The target is a heme-binding protein from Actinomycetes, possibly a single domain of it.

Target sequence: MSTLNLETTARIVAAGREAATGIGVAMSIAIVDPAGNLVEFQRMDGAWLGSVDIAQRKARTSALFPMPSSVLGEMSQPGGPIYGIETSNGGLVSFGGGFPLAAADGTVIGAVGVSGGLVEQDVAVAEAVVKAV

Starting binder: SARRELYENFQKLPEAYAKDAEGAIKYLEKILEVLEKMARDESEAGVSIAQLEFLIQFAESLYEKTNDPEQKRRLSEIIARSAELIAEIRRASQ

A model of the two together, with the target as the first chain:
Amino acid sequence: MSTLNLETTARIVAAGREAATGIGVAMSIAIVDPAGNLVEFQRMDGAWLGSVDIAQRKARTSALFPMPSSVLGEMSQPGGPIYGIETSNGGLVSFGGGFPLAAADGTVIGAVGVSGGLVEQDVAVAEAVVKAV
Amino acid sequence: SARRELYENFQKLPEAYAKDAEGAIKYLEKILEVLEKMARDESEAGVSIAQLEFLIQFAESLYEKTNDPEQKRRLSEIIARSAELIAEIRRASQ
């Protein structure tokens, strides 16, 4: 699996929904390409309104700086080397729930962002999406 | 691929930074080399200005903190090369 296509994105988002259902939390799940363009978005019934934008911004963070969104956040703390980077690129979200998506050969093919629960819950759901790739 | 190499180096940078400045500088240099290679390769669209601005900001932060003249020189070079590549990208995208 070397690129994101509709069938792949539908399958990996479904894995995220299954994980979210398993923990009892409604999520917004976004998939972007390596440039940060939206490829797929799903809002589970009951996911709170703010999660829609946050999921998309987490995905963009992890596509642009191909690292988990929480890792960027660690470096953007006061005194950190990229403090304040969140105000760039139209606004970034740098807490947990965003991850790069990589093909079997390690090539980044996009990123996922998940929001709707506690940060740890968002991370668990996003990890399920990553595993399904 | 260049995107795989970029991903690998971005992933290692936070861990290297946590250990010491030398490790961080090493991975900033590697990331910049990959971005410069991608910019020259017609098959690899879209070196991101955002990634180069990340390098500049990171390198500026380390520059202010280190007293090692060689590290300052390497950081200055990262900043200058990143800025030049941004200028090239802006000219090419008009």

All structures here are computer models, and every effect on binding is predicted from the modelled interface rather than measured.

The first mutant changes the binder's glutamate 44 to leucine and is predicted to bind better than the starting design. Neither side chain keeps a steady contact with the target from this loop position, and binder Arg4 even loses its packing against target Thr107. The replacement trades a negative charge for a hydrophobic group, but the contacts don't explain the gain. Leu44 is carried forward.

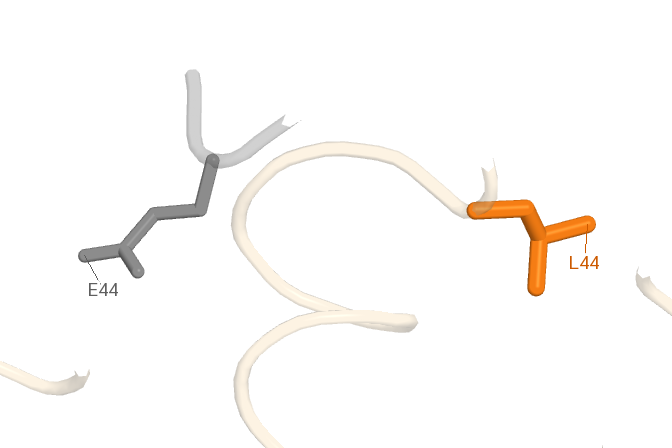
Glutamate 44 to leucine, with the old binder overlaid on the new pose and no target residue near enough to draw; close-ups show the old side chain in gray, the new one in orange and target residues in blue. Dashes in these pictures mark polar contacts in a single prediction; the description keeps to bonds found in a majority of the models.

With tyrosine 7 to leucine, in the binder's first helix, predicted binding is much weaker than for the best design so far. Tyr7 lies against the target's Pro66, Pro100, Ala102 and Val108, a nonpolar patch. Leucine keeps the prolines and the valine but no longer reaches Ala102, and binder Pro14 comes away from target Met67. Despite some new packing nearby, the branched side chain may seat the helix less well. Tyr7 stays.

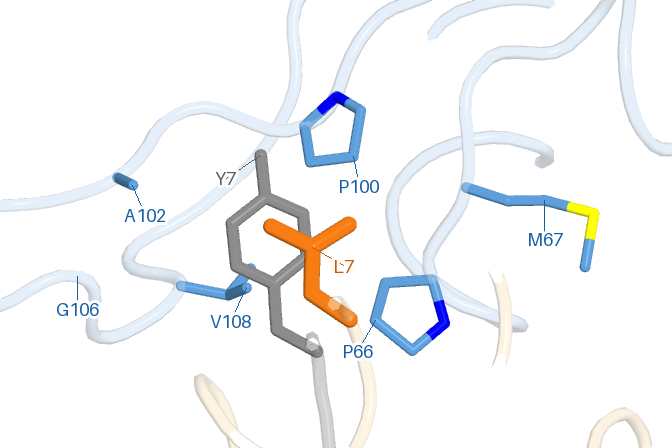
Tyrosine 7 to leucine, near target Pro66, Pro100, Ala102 and Val108.

Combining arginine 4 to glutamine, tyrosine 7 to tryptophan and glutamine 57 to leucine gives a mutant that comes out far behind in the prediction. Gln4 hydrogen bonds to the target backbone at Gly106 and Val108, where Arg4 packed on Gly106, and Trp7 adds target Leu101 to the tyrosine's contacts. In the third helix, Leu57 touches target Ile82 and Ile85 but cannot make the glutamine's hydrogen bond to the backbone of target Tyr83. That loss could matter, though the three effects can't be separated. None is kept.

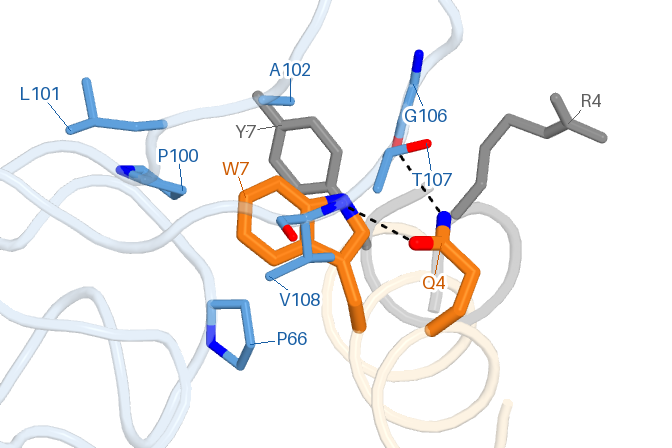
Tyrosine 7 to tryptophan and arginine 4 to glutamine, with target Pro66, Pro100, Leu101, Gly106 and Val108.

Changing valine 34 to alanine leaves predicted binding about the same. This position in the binder's second helix has no steady contact with the target before or after, so trimming it plausibly leaves the interface alone. The best design so far keeps Val34.

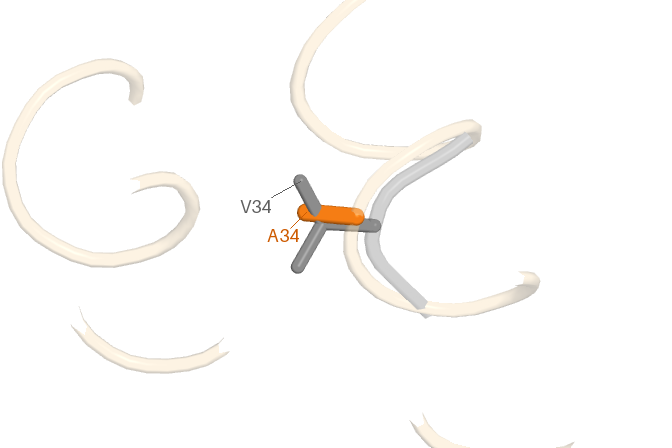
Valine 34 to alanine, with no target residue close enough to be shown.

The mutant with serine 1 to alanine is expected to be a much weaker binder. Ser1, at the binder's N-terminus, hydrogen bonds to target Thr107, and alanine lacks the serine's hydroxyl. Losing a polar anchor is a reasonable guess, but the mutant cannot be placed on the target with confidence, so its contacts are unknown. Ser1 is retained.

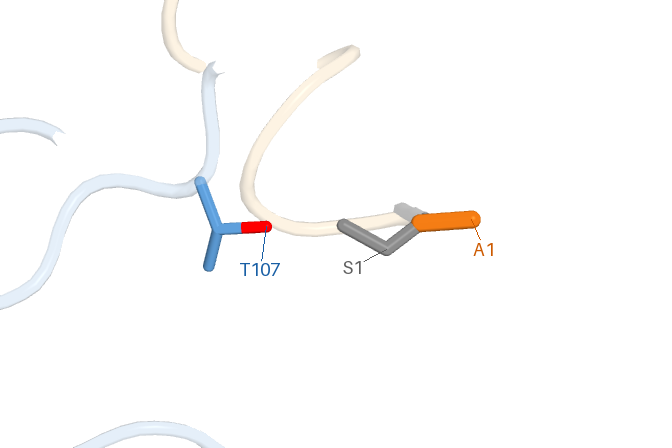
Serine 1 to alanine, beside target Thr107.

Aspartate 20 to asparagine, in a binder loop, underperforms in silico. The replacement removes a charge while keeping nearly the same shape. Neither residue touches the target consistently, so the interface offers no explanation, and Asp20 stays.

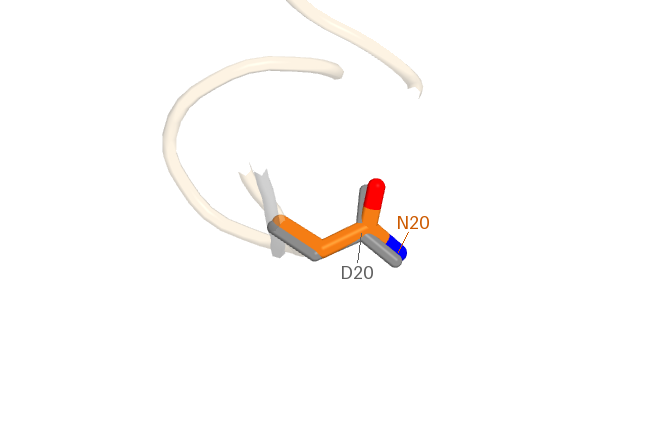
Aspartate 20 to asparagine, with no target residue within drawing range.

When tyrosine 7 goes to phenylalanine, the binder is predicted to bind far worse. Only the hydroxyl is removed, and the ring still meets target Pro66, Pro100 and Val108. As with leucine, though, the contact with target Ala102 disappears and binder Pro14 leaves target Met67. Both replacements may leave a bulky group that settles differently from tyrosine and disturbs the helix farther along. The replacement is dropped.

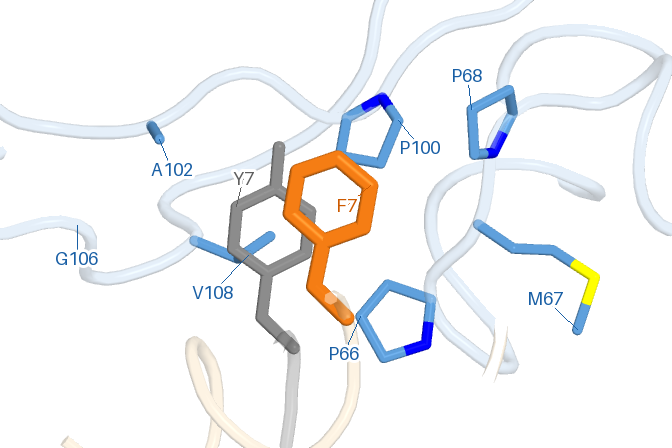
Tyrosine 7 to phenylalanine, among target Pro66, Met67, Pro100, Ala102 and Val108.

Predicted binding is weaker with arginine 3 to histidine. Arg3, in the first helix, only grazes target Thr107, whereas His3 rests on target Pro34. Elsewhere, binder Phe54 gains target Leu72 and Met75, while binder Ala50 loses target Phe65. These mixed changes give no clear cause, although a short ring may suit this spot less than a long, flexible, charged chain. Arg3 remains.

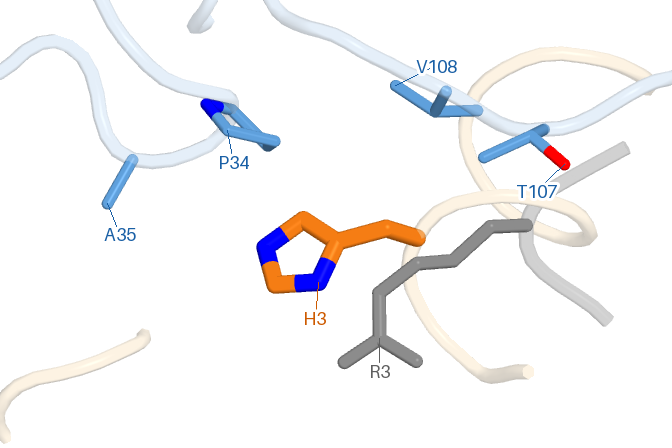
Arginine 3 to histidine, near target Pro34, Ala35, Thr107 and Val108.

A mutant carrying tyrosine 7 to asparagine, phenylalanine 54 to leucine and lysine 65 to alanine underperforms badly in silico. The binder shifts on the target. Polar Asn7 leaves the nonpolar patch for target Pro68, and binder Phe10 loses target Pro66. In the third helix, Leu54 keeps the phenylalanine's contacts with target Phe65 and Ile82 and adds Met75, but Ala65 gives up the lysine's hydrogen bond to the backbone of target Gly79. Loosening both helices at once may explain the shift, with no single replacement clearly responsible. All three are discarded.

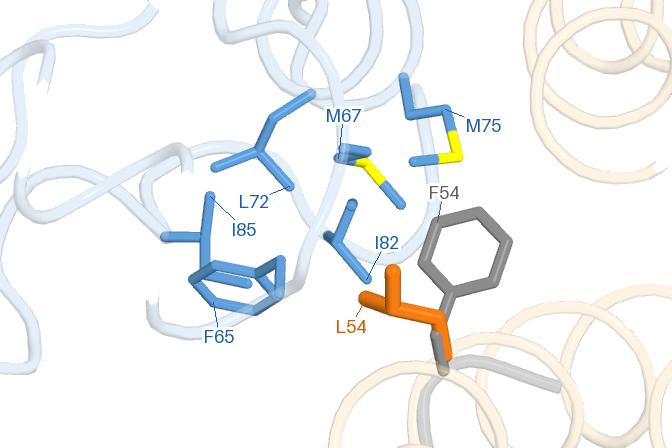
Phenylalanine 54 to leucine, with the old binder overlaid on the new pose, near target Phe65, Met75 and Ile82.

Phenylalanine 10 to tyrosine comes out far behind in the prediction. Both rings pack from the first helix onto the target's Phe65, Pro66 and Met67. With the tyrosine, however, binder Pro14 loses target Met67 and binder Ala50 loses target Phe65, even as the start of the first helix gains contacts. A hydroxyl is costly to bury among nonpolar groups, and it may push the neighbors aside. Phe10 is kept.

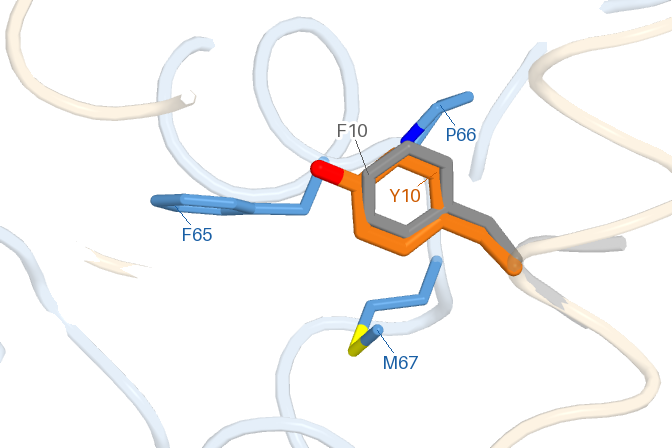
Phenylalanine 10 to tyrosine, against target Phe65, Pro66 and Met67.

The mutant with valine 47 to alanine outperforms the best design so far in silico. Val47, in the third helix, has no steady target contact, and Ala47 only brushes target Pro34, Ala35 and Leu64. The clearer changes are around it: binder Leu44 now packs on target Pro34, and binder Arg3 packs on target Thr107 and hydrogen bonds to the backbone of Val108. The smaller side chain probably lets this end of the binder sit closer. Ala47 joins Leu44 in the design.

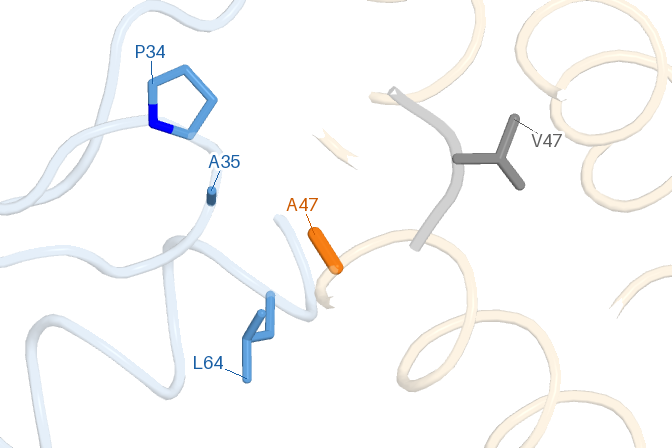
Valine 47 to alanine, with the old binder overlaid on the new pose, beside target Pro34, Ala35 and Leu64.

Together, tyrosine 7 to phenylalanine, leucine 44 to isoleucine and glutamine 57 to arginine are expected to make a much weaker binder. Phe7 again misses target Ala102, and Ile44 loses the leucine's hold on target Pro34 and Ala35. Arg57 packs on target Ile82 and Ile85 without the hydrogen bond to Tyr83, and binder Arg3 loses its bond to target Val108. Phe7 was already very unfavorable alone, so this says little about the other two replacements. None carries over.

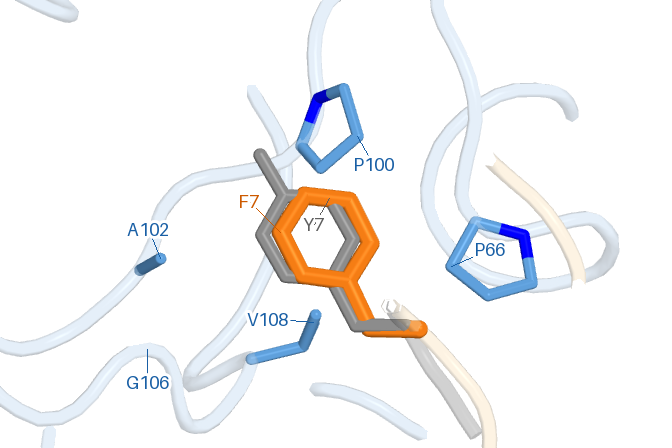
Tyrosine 7 to phenylalanine, with target Pro66, Pro100, Ala102 and Val108.

Phenylalanine 10 to tyrosine, now in the design containing Ala47, is predicted to bind much worse. Tyr10 keeps target Pro66 and Met67 but loses Phe65. Binder Pro14 again separates from target Met67, and binder Leu44 from target Ala35. This fits the idea that the site has little tolerance for a polar tip on the ring, and Phe10 stays.

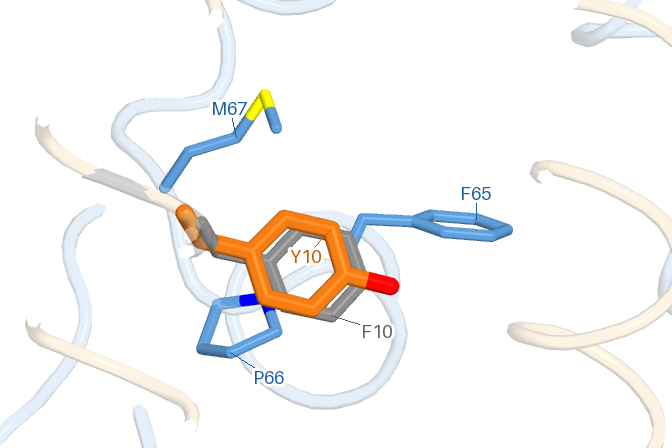
Phenylalanine 10 to tyrosine in the Ala47 design, near target Phe65, Pro66 and Met67.

With tyrosine 7 to alanine, alanine 59 to serine and tyrosine 63 to lysine, the mutant comes out ahead in the prediction. Ala7 still touches target Pro66 and Val108 but gives up Pro100 and Ala102, while binder Gln11 gains a hydrogen bond to the backbone of target Pro66. Positions 59 and 63, in the third helix, have no steady target contact before or after.

So a large side chain at position 7 is not essential, at least in this combination. A methyl group may let the helix approach in a way that leucine and phenylalanine do not, but the gain can't be assigned to Ala7 alone. All three replacements enter the best design so far.

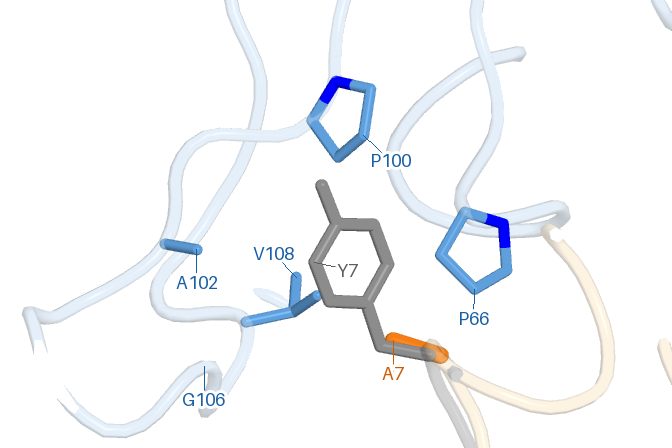
Tyrosine 7 to alanine, facing target Pro66, Pro100, Ala102 and Val108.

For phenylalanine 10 to tyrosine in this Ala7 design, predicted binding is far weaker. The ring once more loses target Phe65 while holding Pro66 and Met67. Binder Arg3, Ala7 and Leu44 also lose their packing on target Thr107, Val108 and Pro34, respectively. Freeing space at position 7 apparently does not make the hydroxyl easier to accommodate, so Phe10 remains.

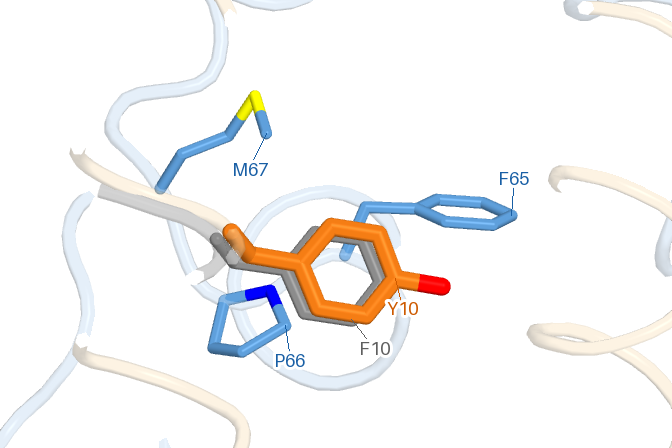
Phenylalanine 10 to tyrosine in the Ala7 design, with target Phe65, Pro66 and Met67.

The combination of leucine 44 to tryptophan, phenylalanine 58 to threonine and serine 61 to aspartate strongly underperforms in silico. Trp44 keeps the contacts with target Pro34 and Ala35. In the third helix, Phe58 had covered target Met75, Pro81 and Ile82, which small, polar Thr58 hardly reaches, and Asp61 puts a charge against Pro81 in place of serine. Binder Arg3, Gln57 and Lys65 all lose their hydrogen bonds to the target backbone. Poorer hydrophobic packing is a likely contributor, though it isn't tested alone. The mutant is set aside.

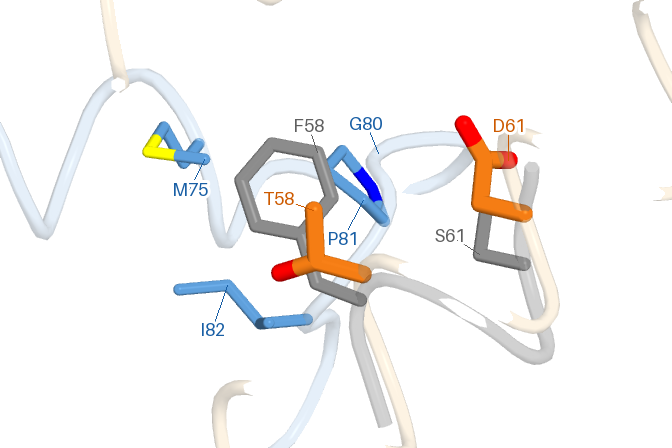
Phenylalanine 58 to threonine and serine 61 to aspartate, near target Met75, Gly80, Pro81 and Ile82.

A mutant with serine 1 to leucine, arginine 4 to lysine and phenylalanine 58 to isoleucine is predicted to bind far worse. Leu1 loses the hydrogen bond to target Thr107. Lys4 also leaves Thr107, though it keeps Gly106 and bonds to the backbone of Asp105. Ile58 holds target Met75 and Pro81 but misses Ile82, and binder Gln57 and Lys65 again lose their backbone bonds. Both Phe58 mutants share that loss, hinting that the ring helps position the third helix, but each has other replacements too. None of these is kept.

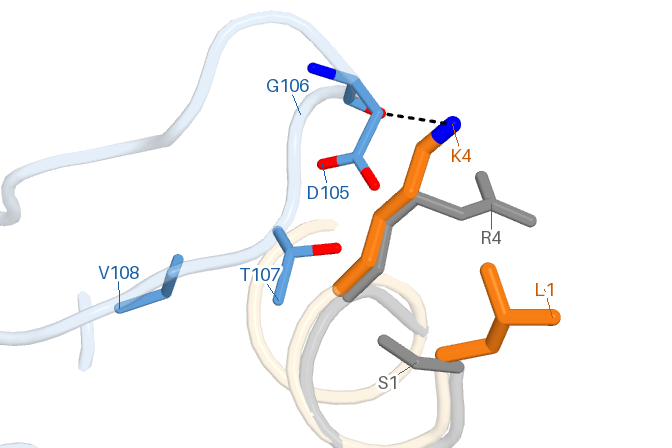
Arginine 4 to lysine and serine 1 to leucine, beside target Asp105, Gly106, Thr107 and Val108.

The best design overall carries tyrosine 7 to alanine, glutamate 44 to leucine, valine 47 to alanine, alanine 59 to serine and tyrosine 63 to lysine. It is predicted to bind far better than the starting design, and its interface is modelled with confidence.

Final binder: SARRELAENFQKLPEAYAKDAEGAIKYLEKILEVLEKMARDESLAGASIAQLEFLIQFSESLKEKTNDPEQKRRLSEIIARSAELIAEIRRASQ

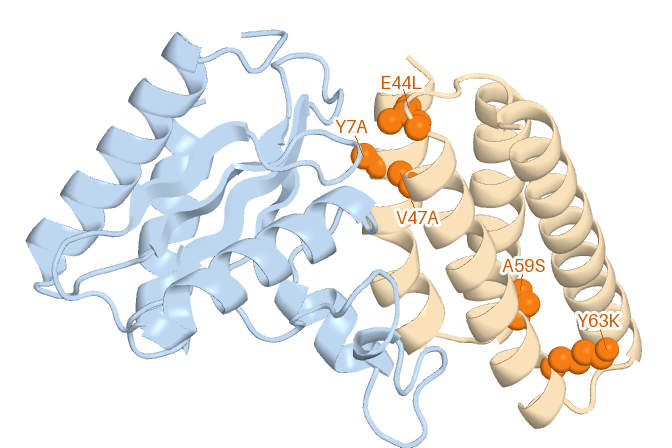
The whole final complex, with the target in pale blue, the binder in pale orange and the side chains that differ from the start as orange spheres.

For this target, the predictions favor a nonpolar center supplied by the binder's first and third helices. Binder Phe10 covers target Phe65, Pro66 and Met67, and has the clearest support for a plain aromatic ring. Binder Phe54 and Phe58 between them cover target Phe65, Met75, Pro81, Ile82 and Ile85, although they were only replaced in combinations. Binder Pro14, Tyr17 and Ser61 extend the packing across target Val71, Met75 and Pro81. Leucine at binder position 44 suits target Pro34 and Ala35, with a small alanine nearby at 47. Position 7 does well as alanine when accompanied by Ser59 and Lys63, and otherwise tyrosine is preferred to leucine or phenylalanine.

Around that center, the predictions favor polar residues that can hydrogen bond, mostly to the target's backbone. Binder Ser1 pairs with target Thr107, Arg3 with Val108, Gln11 with Pro66, Gln51 with Leu64, Gln57 with Tyr83 and Lys65 with Gly79. The models argue against a hydroxyl on the ring at position 10, a nonpolar residue at 1, histidine at 3, asparagine at 20 and, less certainly, smaller side chains at 58. They also give no reason to add bulk simply to touch more of the target, since every improved mutant either shrinks a side chain or makes no new contact at the replaced position.